# Reading a binder surface on bacterioferritin

What should a small protein place against a phenylalanine that sits beside a tyrosine on a helix, with charged residues a short way off? That phenylalanine is the landmark of our site on bacterioferritin, a bacterial iron-storage protein. Structures and outcomes here are all computed by a prediction model; nothing has been measured.

Target, bacterioferritin: MPHFVQDVEQIRQRAASKLAQGPVTEGYRGDVEKTINILNEALATEIVCVLRYMHHYFMATGVHGKSVADEFKEHADSEREHADLIAQRIQQLGGKPDFNPRSLLQRSVSQYVEGETLAQMIREDLIAERIVIEVYQEMIRYFGNNDPTTRTMIEQILRDEEEHANDLADLLYITDPRTGEAQGQDPGTDPLHRQEQTQEEDTRQAVQEERKQKKPAA

Starting binder, 68 residues: DDEFTPEEEEELRRFLRTFASPLSREYRKGNLSKETVAWDIRLLAKLMAAAFDDEALDAYFEDIYREL

Predicted complex (target, then binder):
């Protein structure tokens, strides 16, 4: 019975050459340089997502803010994992993951927006997730059968981003049952924003008192 | 080989300090794992390395690690 691929002997000869290229064989049907560029856009996007979610986590402390802050932290954890996967794939393809801050925000497809109220933070995170969903769907279509490893990685990431968008939509509904429209976007009228500011001050005071009461360990 | 202007460099330094302080505070409160903080510190280090010379980089890392 012949093998599924009839050129097995020629495959061996190609596989034995250029061993330093590791998993990138001559049978790779993608465009390595274009793929690295696309993945560096995704990497920048994930980095910006980590920064945006962590800032929102820092700002979301308070009476109602704890459960929302926990969601922001969990989403940030997910985005860190995505960044690691993308960076590892760039390295496998022989590229350099791009962490240069000079063009970070330009390379990212989503934006770094801090927001002034809890509802604004949730809304901006949901907008960013929906942008990422659209862009990653395009990346999946582009990679197709030409780079199934990269496609599969982006598909897993996309599933996480869709879950994040669903979670944020639920949070937005809870914080403004009138569908998350601009009701109460004035920072002075959002009770969660006021609680967050007060709790942040209490947290700073607690840290300072803990340092004063902590036995010499520094 | 892009270089930051002095104004851009100062904005990046201010951002990094503003981010690092709450990160350290949340770690001390037990709200962030050591692995999470290490990841974020490594990210900050890569961002600083792209923006600053080695001497400034050493100073920023020493300050950050002392707070951990």
């Amino acid at each position: 019975m012949p093998h599924f691929v009839q050129d097995v002997e020629q495959i061996r000869q190609r596989a034995a050459s250029k061993l330093a290229q590791g998993p990138v064989t001559e049978g790779y049907r993608g465009d390595v340089e274009k793929t690295i560029n696309i993945l560096n856009e995704a990497l920048a996007t994930e980095i910006v997502c980590v920064l945006r979610y962590m800032h929102h986590y820092f700002m979301a402390t308070g009476v109602h803010g704890k459960s929302v802050a926990d969601e922001f932290k969990e989403h940030a954890d997910s985005e860190r994992e995505h960044a690691d996967l993308i960076a590892q794939r760039i390295q496998q393809l022989g590229g350099k993951p791009d962490f240069n801050p000079r063009s970070l925000l330009q390379r990212s497809v989503s934006q770094y927006v801090e927001g002034e109220t809890l509802a604004q933070m949730i809304r901006e995170d949901l907008i960013a997730e929906r942008i990422v969903i659209e862009v990653y769907q395009e990346m999946i279509r582009y990679f197709g059968n030409n780079d199934p490893t990269t496609r599969t990685m982006i598909e897993q990431i996309l599933r996480d981003e869709e879950e994040h968008a669903n979670d944020l939509a639920d949070l937005l509904y809870i914080t403004d049952p009138r569908t998350g429209e601009a009701q109460g976007q004035d920072p002075g009228t959002d009770p969660l924003h006021r609680q967050e500011q007060t709790q942040e001050e209490d947290t700073r005071q607690a840290v300072q008192e803990e340092r004063k009461q902590k036995k010499p360990a520094a | 080989d892009d270089e930051f202007t002095p104004e851009e460099e100062e904005e990046l330094r201010r951002f990094l300090r503003t981010f690092a302080s709450p990160l350290s505070r949340e770690y001390r409160k037990g709200n962030l794992s050591k692995e999470t903080v290490a990841w974020d510190i490594r990210l900050l280090a890569k961002l600083m390395a792209a923006a600053f010379d080695d001497e400034a980089l050493d100073a920023y890392f020493e300050d950050i690690y002392r707070e951990l």

The landmark is the target's F58, beside Y57. Around them lie greasy L51 and M54, charged K73, R80 and D84, and a loop running through F99, N100, P101 and R102. In the starting model, the binder's helix 1 covers F58 with F19, P22 and L23, while its E26 hydrogen-bonds to Y57. From helix 2, W39 and D40 meet R80, and L43, K46, L47 and A50 face the loop. This design is the first template. Each mutant is compared with the current template, and replaces it only if it ranks better.

## E8V, F19L and L47A

Q: Three substitutions arrive together: E8V and F19L on helix 1, and L47A on helix 2. What happens?

A: The mutant scores far below the template, which stays. In the template, F19 covers L51, M54 and F58, L47 rests on P101, and E8 only grazes R102. The model finds no reliable placement for the mutant, so its new contacts can't be read. Less greasy bulk at 19 and 47 may contribute, but the three changes can't be separated.

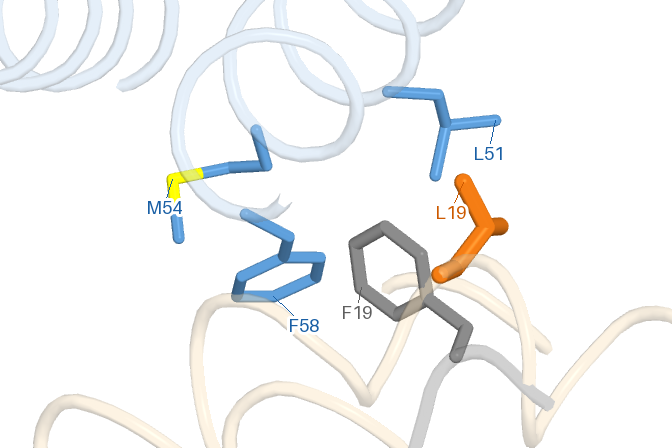
F19L laid onto the earlier design's pose, with the old side chain gray, the new one orange and target residues L51, M54 and F58 blue. The close-ups each come from a single predicted structure, whose polar contacts are dashed; the text follows the consensus of the predictions, so the two can differ.

## E26D

Q: E26 sits on helix 1. Does D, with the same charge but a shorter side chain, serve as well?

A: No, the modelled interaction gets weaker, and the template stays. E26 hydrogen-bonds to Y57 and lies against both Y57 and F58; with D26 the binding arrangement is no longer predicted reliably. Since the charge is unchanged, the likely problem is reach.

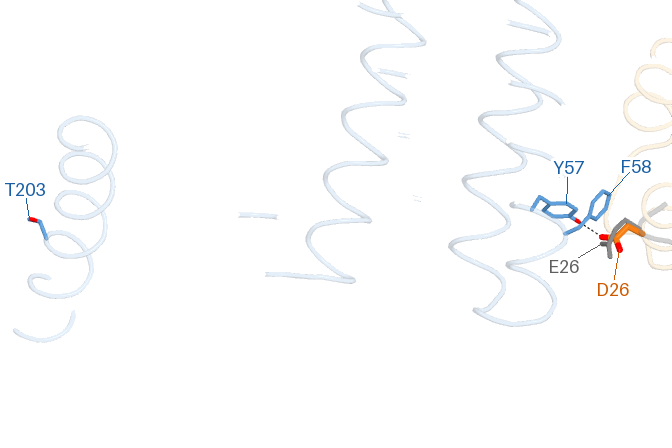
E26D, shown with target residues Y57, F58 and T203.

## R25Q, E26A and D40E

Q: What if R25Q and E26A on helix 1 are joined by D40E on helix 2?

A: This mutant is expected to be a far weaker binder, so the template holds. R25 has no steady contact to lose, but E26 has its hydrogen bond to Y57, and D40 a salt bridge with R80. Alanine can't make that side-chain hydrogen bond, a plausible part of the loss. With no dependable model of the mutant, the shares remain unknown.

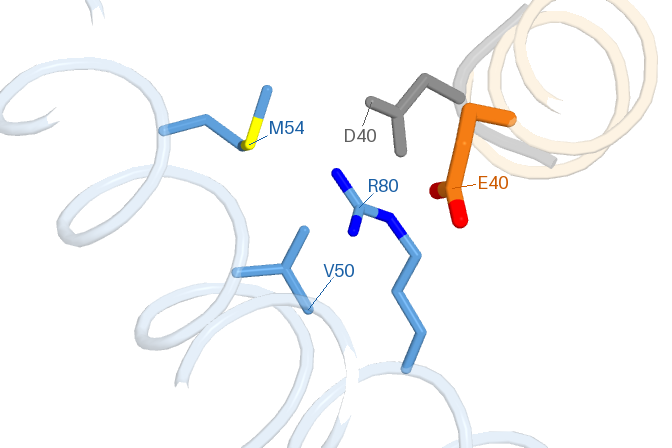
D40E laid onto the earlier design's pose, with target residues V50, M54 and R80.

## D2Y and D40Y

Q: Two acids become aromatic: D2Y in the loop before helix 1, and D40Y on helix 2. Can tyrosine replace charge?

A: The mutant scores about level with the template, which is kept. Y40 gives up the salt bridge with R80 but lies against V50, M54 and R80, while Y2 now rests on R102. T36 also gains a hydrogen bond to R80, as L32 loses Y57 and W39 loses A83. New aromatic contact may offset the lost charge pairing, though the pair was tested only together.

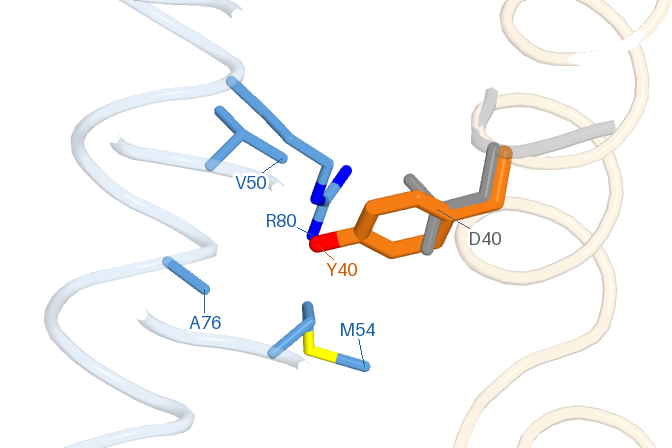
D40Y, shown with target residues V50, M54, A76 and R80.

## F4Y and K46L

Q: F4Y adds a hydroxyl in the loop before helix 1, and K46L swaps a charge for a greasy side chain on helix 2. Is either welcome?

A: Together they make a mutant predicted to bind more weakly, and the template remains. F4 had rested on R102 and K46 on F99; neither new contact can be read, because the model is unsure where the mutant sits. The added polarity at 4 or the lost charge at 46 could matter, but this test can't say which.

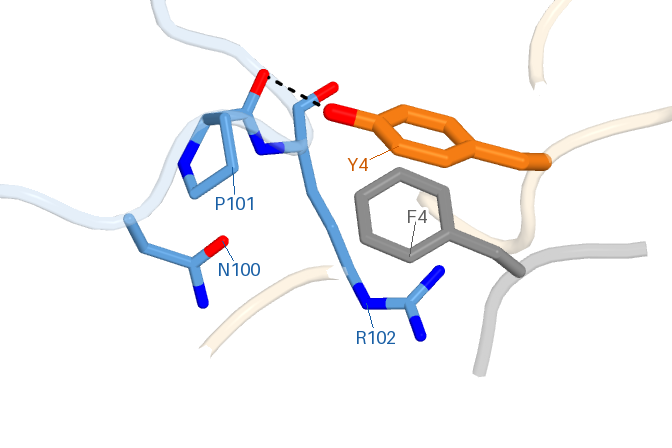
F4Y, shown with target residues N100, P101 and R102.

## L57G

Q: L57 lies on helix 3. What does removing its whole side chain do?

A: The mutant scores above the template and becomes the new one. Yet neither L57 nor G57 has a steady contact with the target, so the interface doesn't explain the gain. The effect may come from within the binder, but the contacts can't show how.

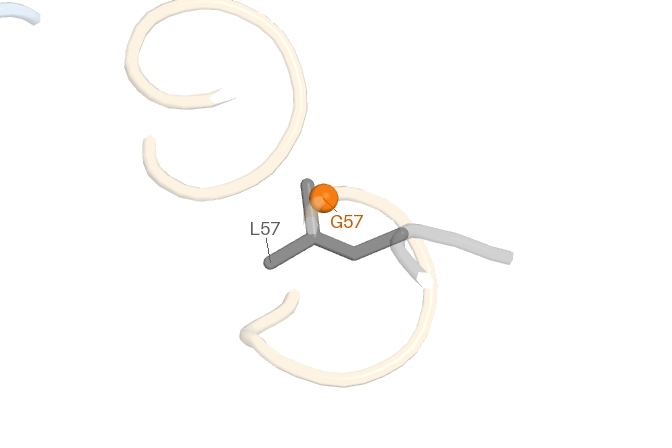
L57G, with the old binder laid onto the new pose; no target residue is close enough to be drawn.

## L32F

Q: L32 is in the loop between helices 1 and 2. Would a larger, aromatic F32 do more there?

A: Far from it: the modelled interaction gets much weaker, and the L57G template stays. L32 nestles against M54, Y57 and K73, and the model loses its grip on the arrangement once F32 is present. Both side chains are greasy, so the extra size is the likelier trouble.

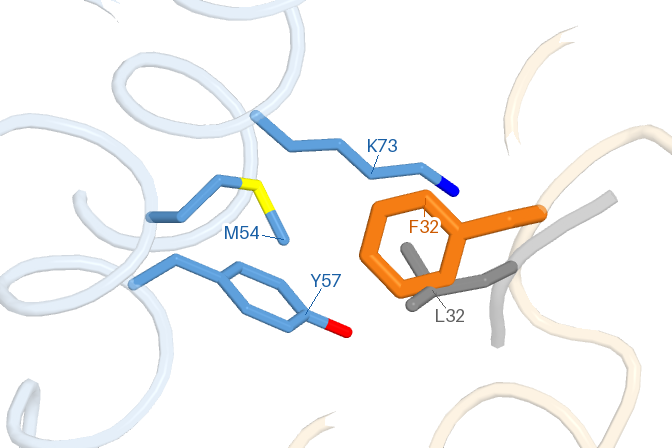
L32F, shown with target residues M54, Y57 and K73.

## P22N

Q: P22 lies on helix 1, facing the landmark F58. What follows if it becomes polar N22?

A: This mutant is expected to be a much stronger binder, and it becomes the template. N22 keeps the contact with F58, while L47 moves its contact from F99 to P101. Those modest shifts don't account for so large a gain. They do show that a polar side chain is tolerated beside F58.

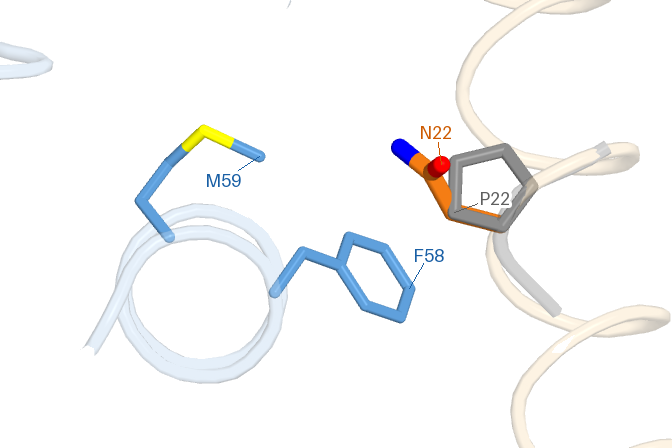
P22N, shown with target residues F58 and M59.

## F4V, E26A and L47A

Q: Now three side chains shrink at once: F4V in the first loop, E26A on helix 1 and L47A on helix 2. Can the interface spare them?

A: Not as a set: the mutant scores far below the template, which is retained. Before the change, F4 meets R102, E26 hydrogen-bonds to Y57, and L47 touches P101. No trustworthy arrangement replaces these contacts. Lost size and lost hydrogen bonding both look costly, but no single substitution can be blamed.

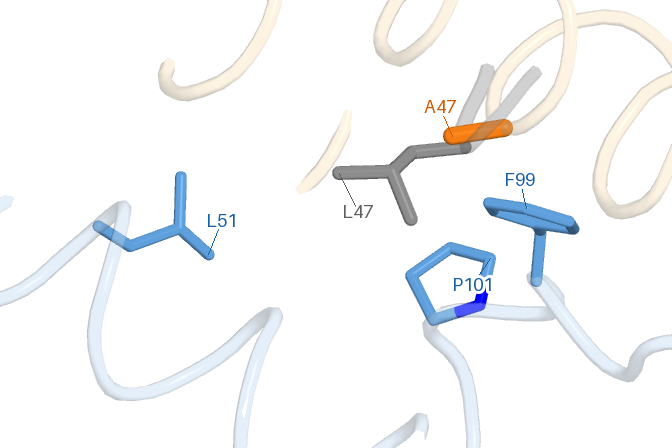
L47A, shown with target residues L51, F99 and P101.

## A50E and Y65M

Q: A50E puts a long acid on helix 2 near the target's loop, while Y65M changes helix 3. How does the pair fare?

A: The modelled interaction gets stronger, and this mutant is the new template. A50 touched N100 and P101; E50 reaches F99 and N100 instead. L43 loses L51 and L47 loses P101, while residue 65 has no steady target contact before or after. The longer side chain explains the new reach, but the gain can't be assigned to either substitution.

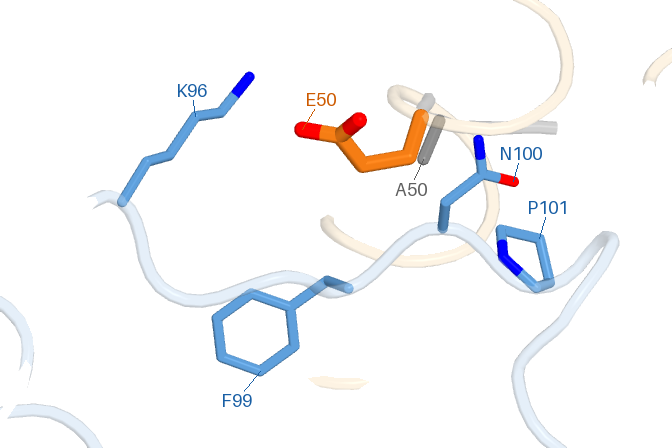
A50E, shown with target residues K96, F99, N100 and P101.

## E26Q and D58E

Q: E26Q on helix 1 removes a charge but keeps the length, and D58E lengthens an acid on helix 3. Does the balance shift?

A: Hardly: the mutant scores level with the template, which stays. Q26 keeps the hydrogen bond to Y57 and the contact with F58, as its similar size and polarity allow. Residue 58 of the binder has no steady target contact in either form.

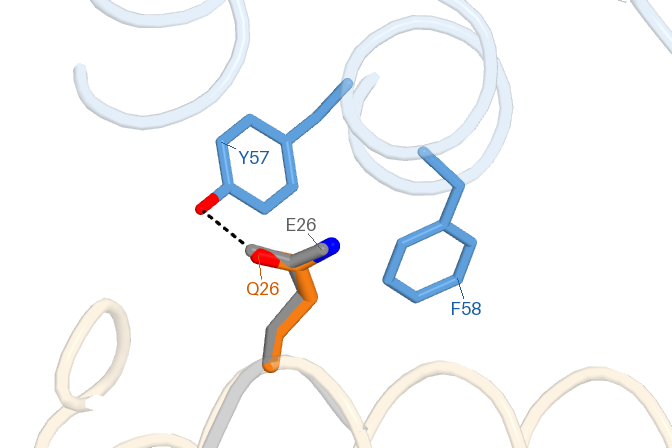
E26Q, with the old binder laid onto the new pose and target residues Y57 and F58.

## E26Q

Q: What does E26Q do by itself, with D58 left alone?

A: It leaves the predicted binding essentially unchanged, and the template is kept. Q26 again hydrogen-bonds to Y57 and lies against Y57 and F58. A negative charge therefore seems unnecessary here, provided the side chain is long and polar.

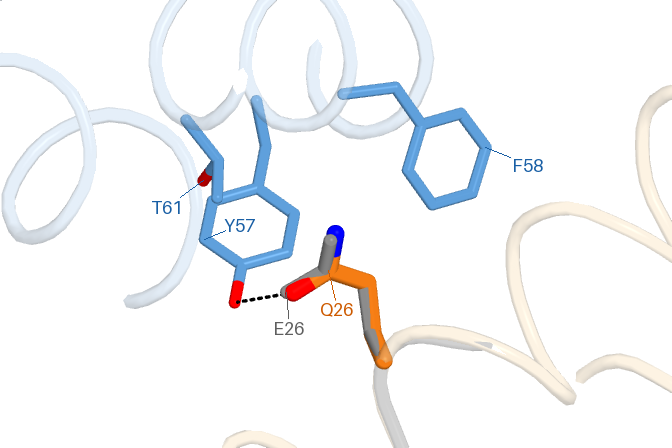
E26Q, shown with target residues Y57, F58 and T61.

## T36V

Q: T36 is on helix 2, near charged D77 and R80. Does it matter if V36 gives up the hydroxyl?

A: Not noticeably; the mutant and the template come out even, and the template stays. Threonine and valine alike only brush D77 and R80. With similar size and so little contact, the lost polarity has little to disturb.

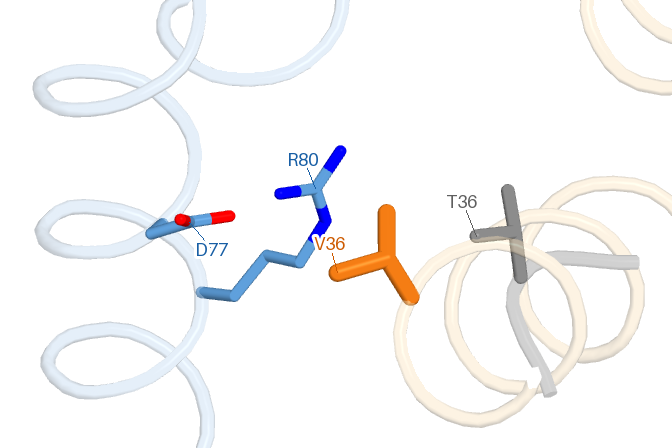
T36V, shown with target residues D77 and R80.

## R25K

Q: On helix 1, R25K trades one positive charge for another. Is anything lost?

A: Nothing clear: the mutant scores on a par with the template, which remains. R25 makes only a faint contact with F58, and K25 has no steady one. Charge is preserved, and there was little contact to lose.

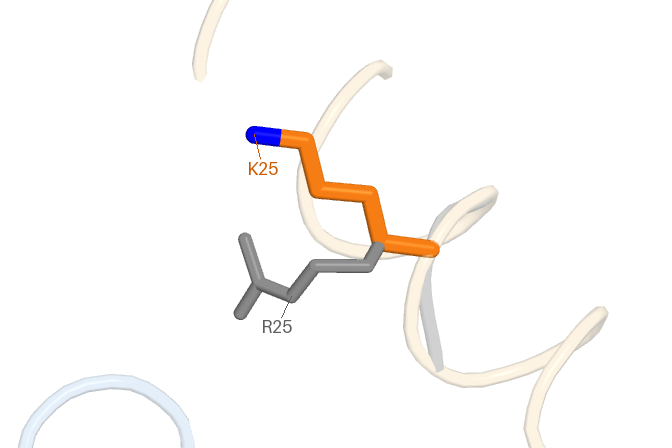
R25K, with the old binder laid onto the new pose; no target residue is close enough to be drawn.

## E3D and T36V

Q: T36V returns, now with E3D, a shorter acid in the first loop. Do they add up to something?

A: The prediction shows no real difference, so the template stays. D3 skims R102 much as E3 did, and V36 still only grazes D77 and R80. Charge is kept at 3, and neither position carries much contact.

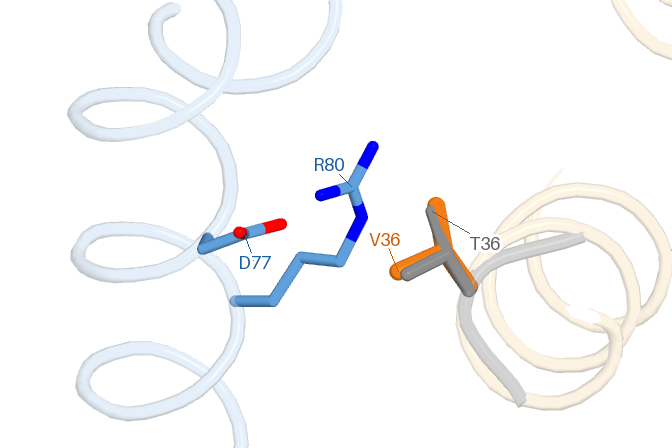
T36V, shown with target residues D77 and R80.

## F4L

Q: Does the first loop need an aromatic ring at 4, or will L4 do?

A: L4 does about as well in the model, and the template is unchanged. Both side chains rest on R102. L47 gains P101, while D2 loses its backbone hydrogen bond to R102. Greasy bulk appears to be enough here, ring or no ring.

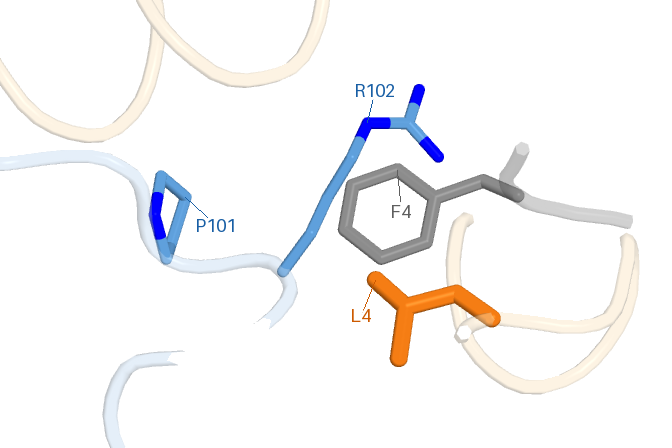
F4L, shown with target residues P101 and R102.

## E50A

Q: E50A takes position 50 on helix 2 back to alanine, leaving M65 in place. What does the acid contribute?

A: Little that the model can detect: the mutant ranks about equal, and the template keeps E50. A50 holds N100 but loses F99, while F4 picks up P101. That new contact may compensate for the smaller side chain.

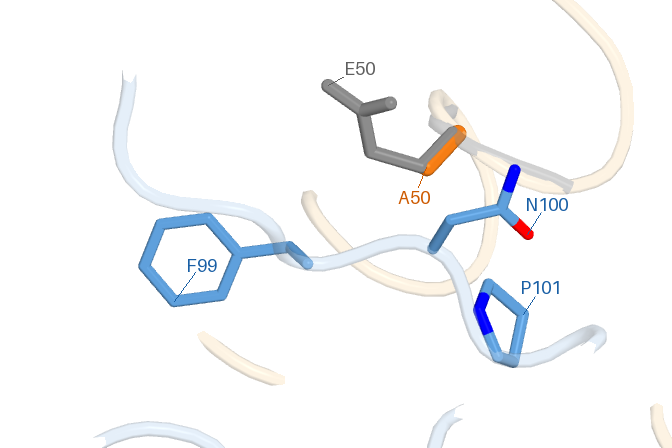
E50A, with the old binder laid onto the new pose and target residues F99, N100 and P101.

## E3D, T36V and D53S

Q: E3D and T36V come back with D53S, which removes a charge from the loop after helix 2. What does the trio do?

A: It scores above the template and takes its place. D3 and V36 keep their faint contacts, and residue 53 has no steady one in either form. F4 gains P101 as A51 loses it. Because E3D with T36V made no clear difference, D53S appears to bring the gain, at least alongside them, though the contacts don't show why.

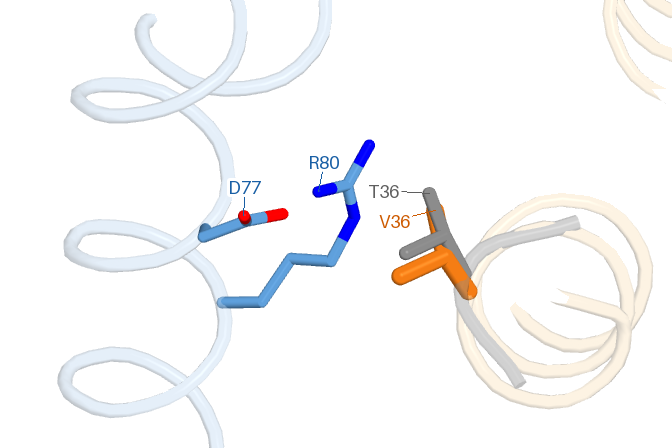
T36V, shown with target residues D77 and R80.

## The best design

This last mutant is the overall best, predicted to bind far more strongly than the start. It carries E3D, P22N, T36V, A50E, D53S, L57G and Y65M.

Final binder: DDDFTPEEEEELRRFLRTFASNLSREYRKGNLSKEVVAWDIRLLAKLMAEAFSDEAGDAYFEDIMREL

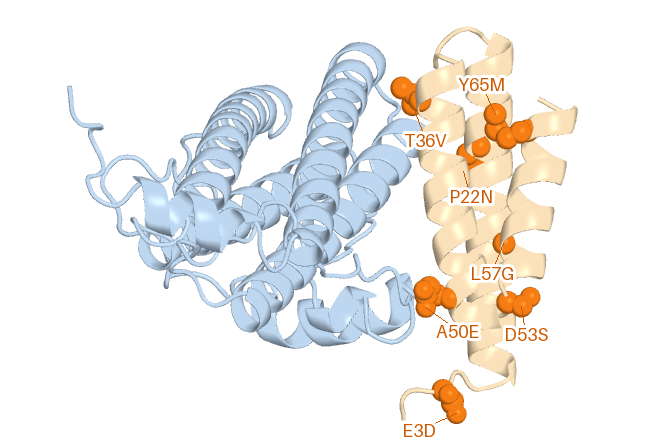
The whole final complex, with the target pale blue, the binder pale orange and the side chains that differ from the start as orange spheres.

## What this target wants from a binder

Around Y57 and F58, the predictions favor a long, polar side chain at binder position 26: E and Q serve equally, D is too short, and A appears only in groups that fail. Position 22 favors N over P, for reasons the contacts leave open. Position 32 wants leucine against M54, Y57 and K73; avoid the bulkier F.

At R102, position 4 accepts F or L. Y and V appear only in weaker combinations, so they remain doubtful. F19 and L47 supply greasy contact, and trimming them is risky but never tested alone. Near R80, D40 offers a salt bridge, yet Y may substitute. W39 spans V50, R80, A83 and D84 in the final model, but was never varied.

Position 50 tolerates both E and A, while 25 and 36 tolerate modest swaps. Finally, look beyond the contacts: L57G, and apparently D53S, improve the prediction without touching the target.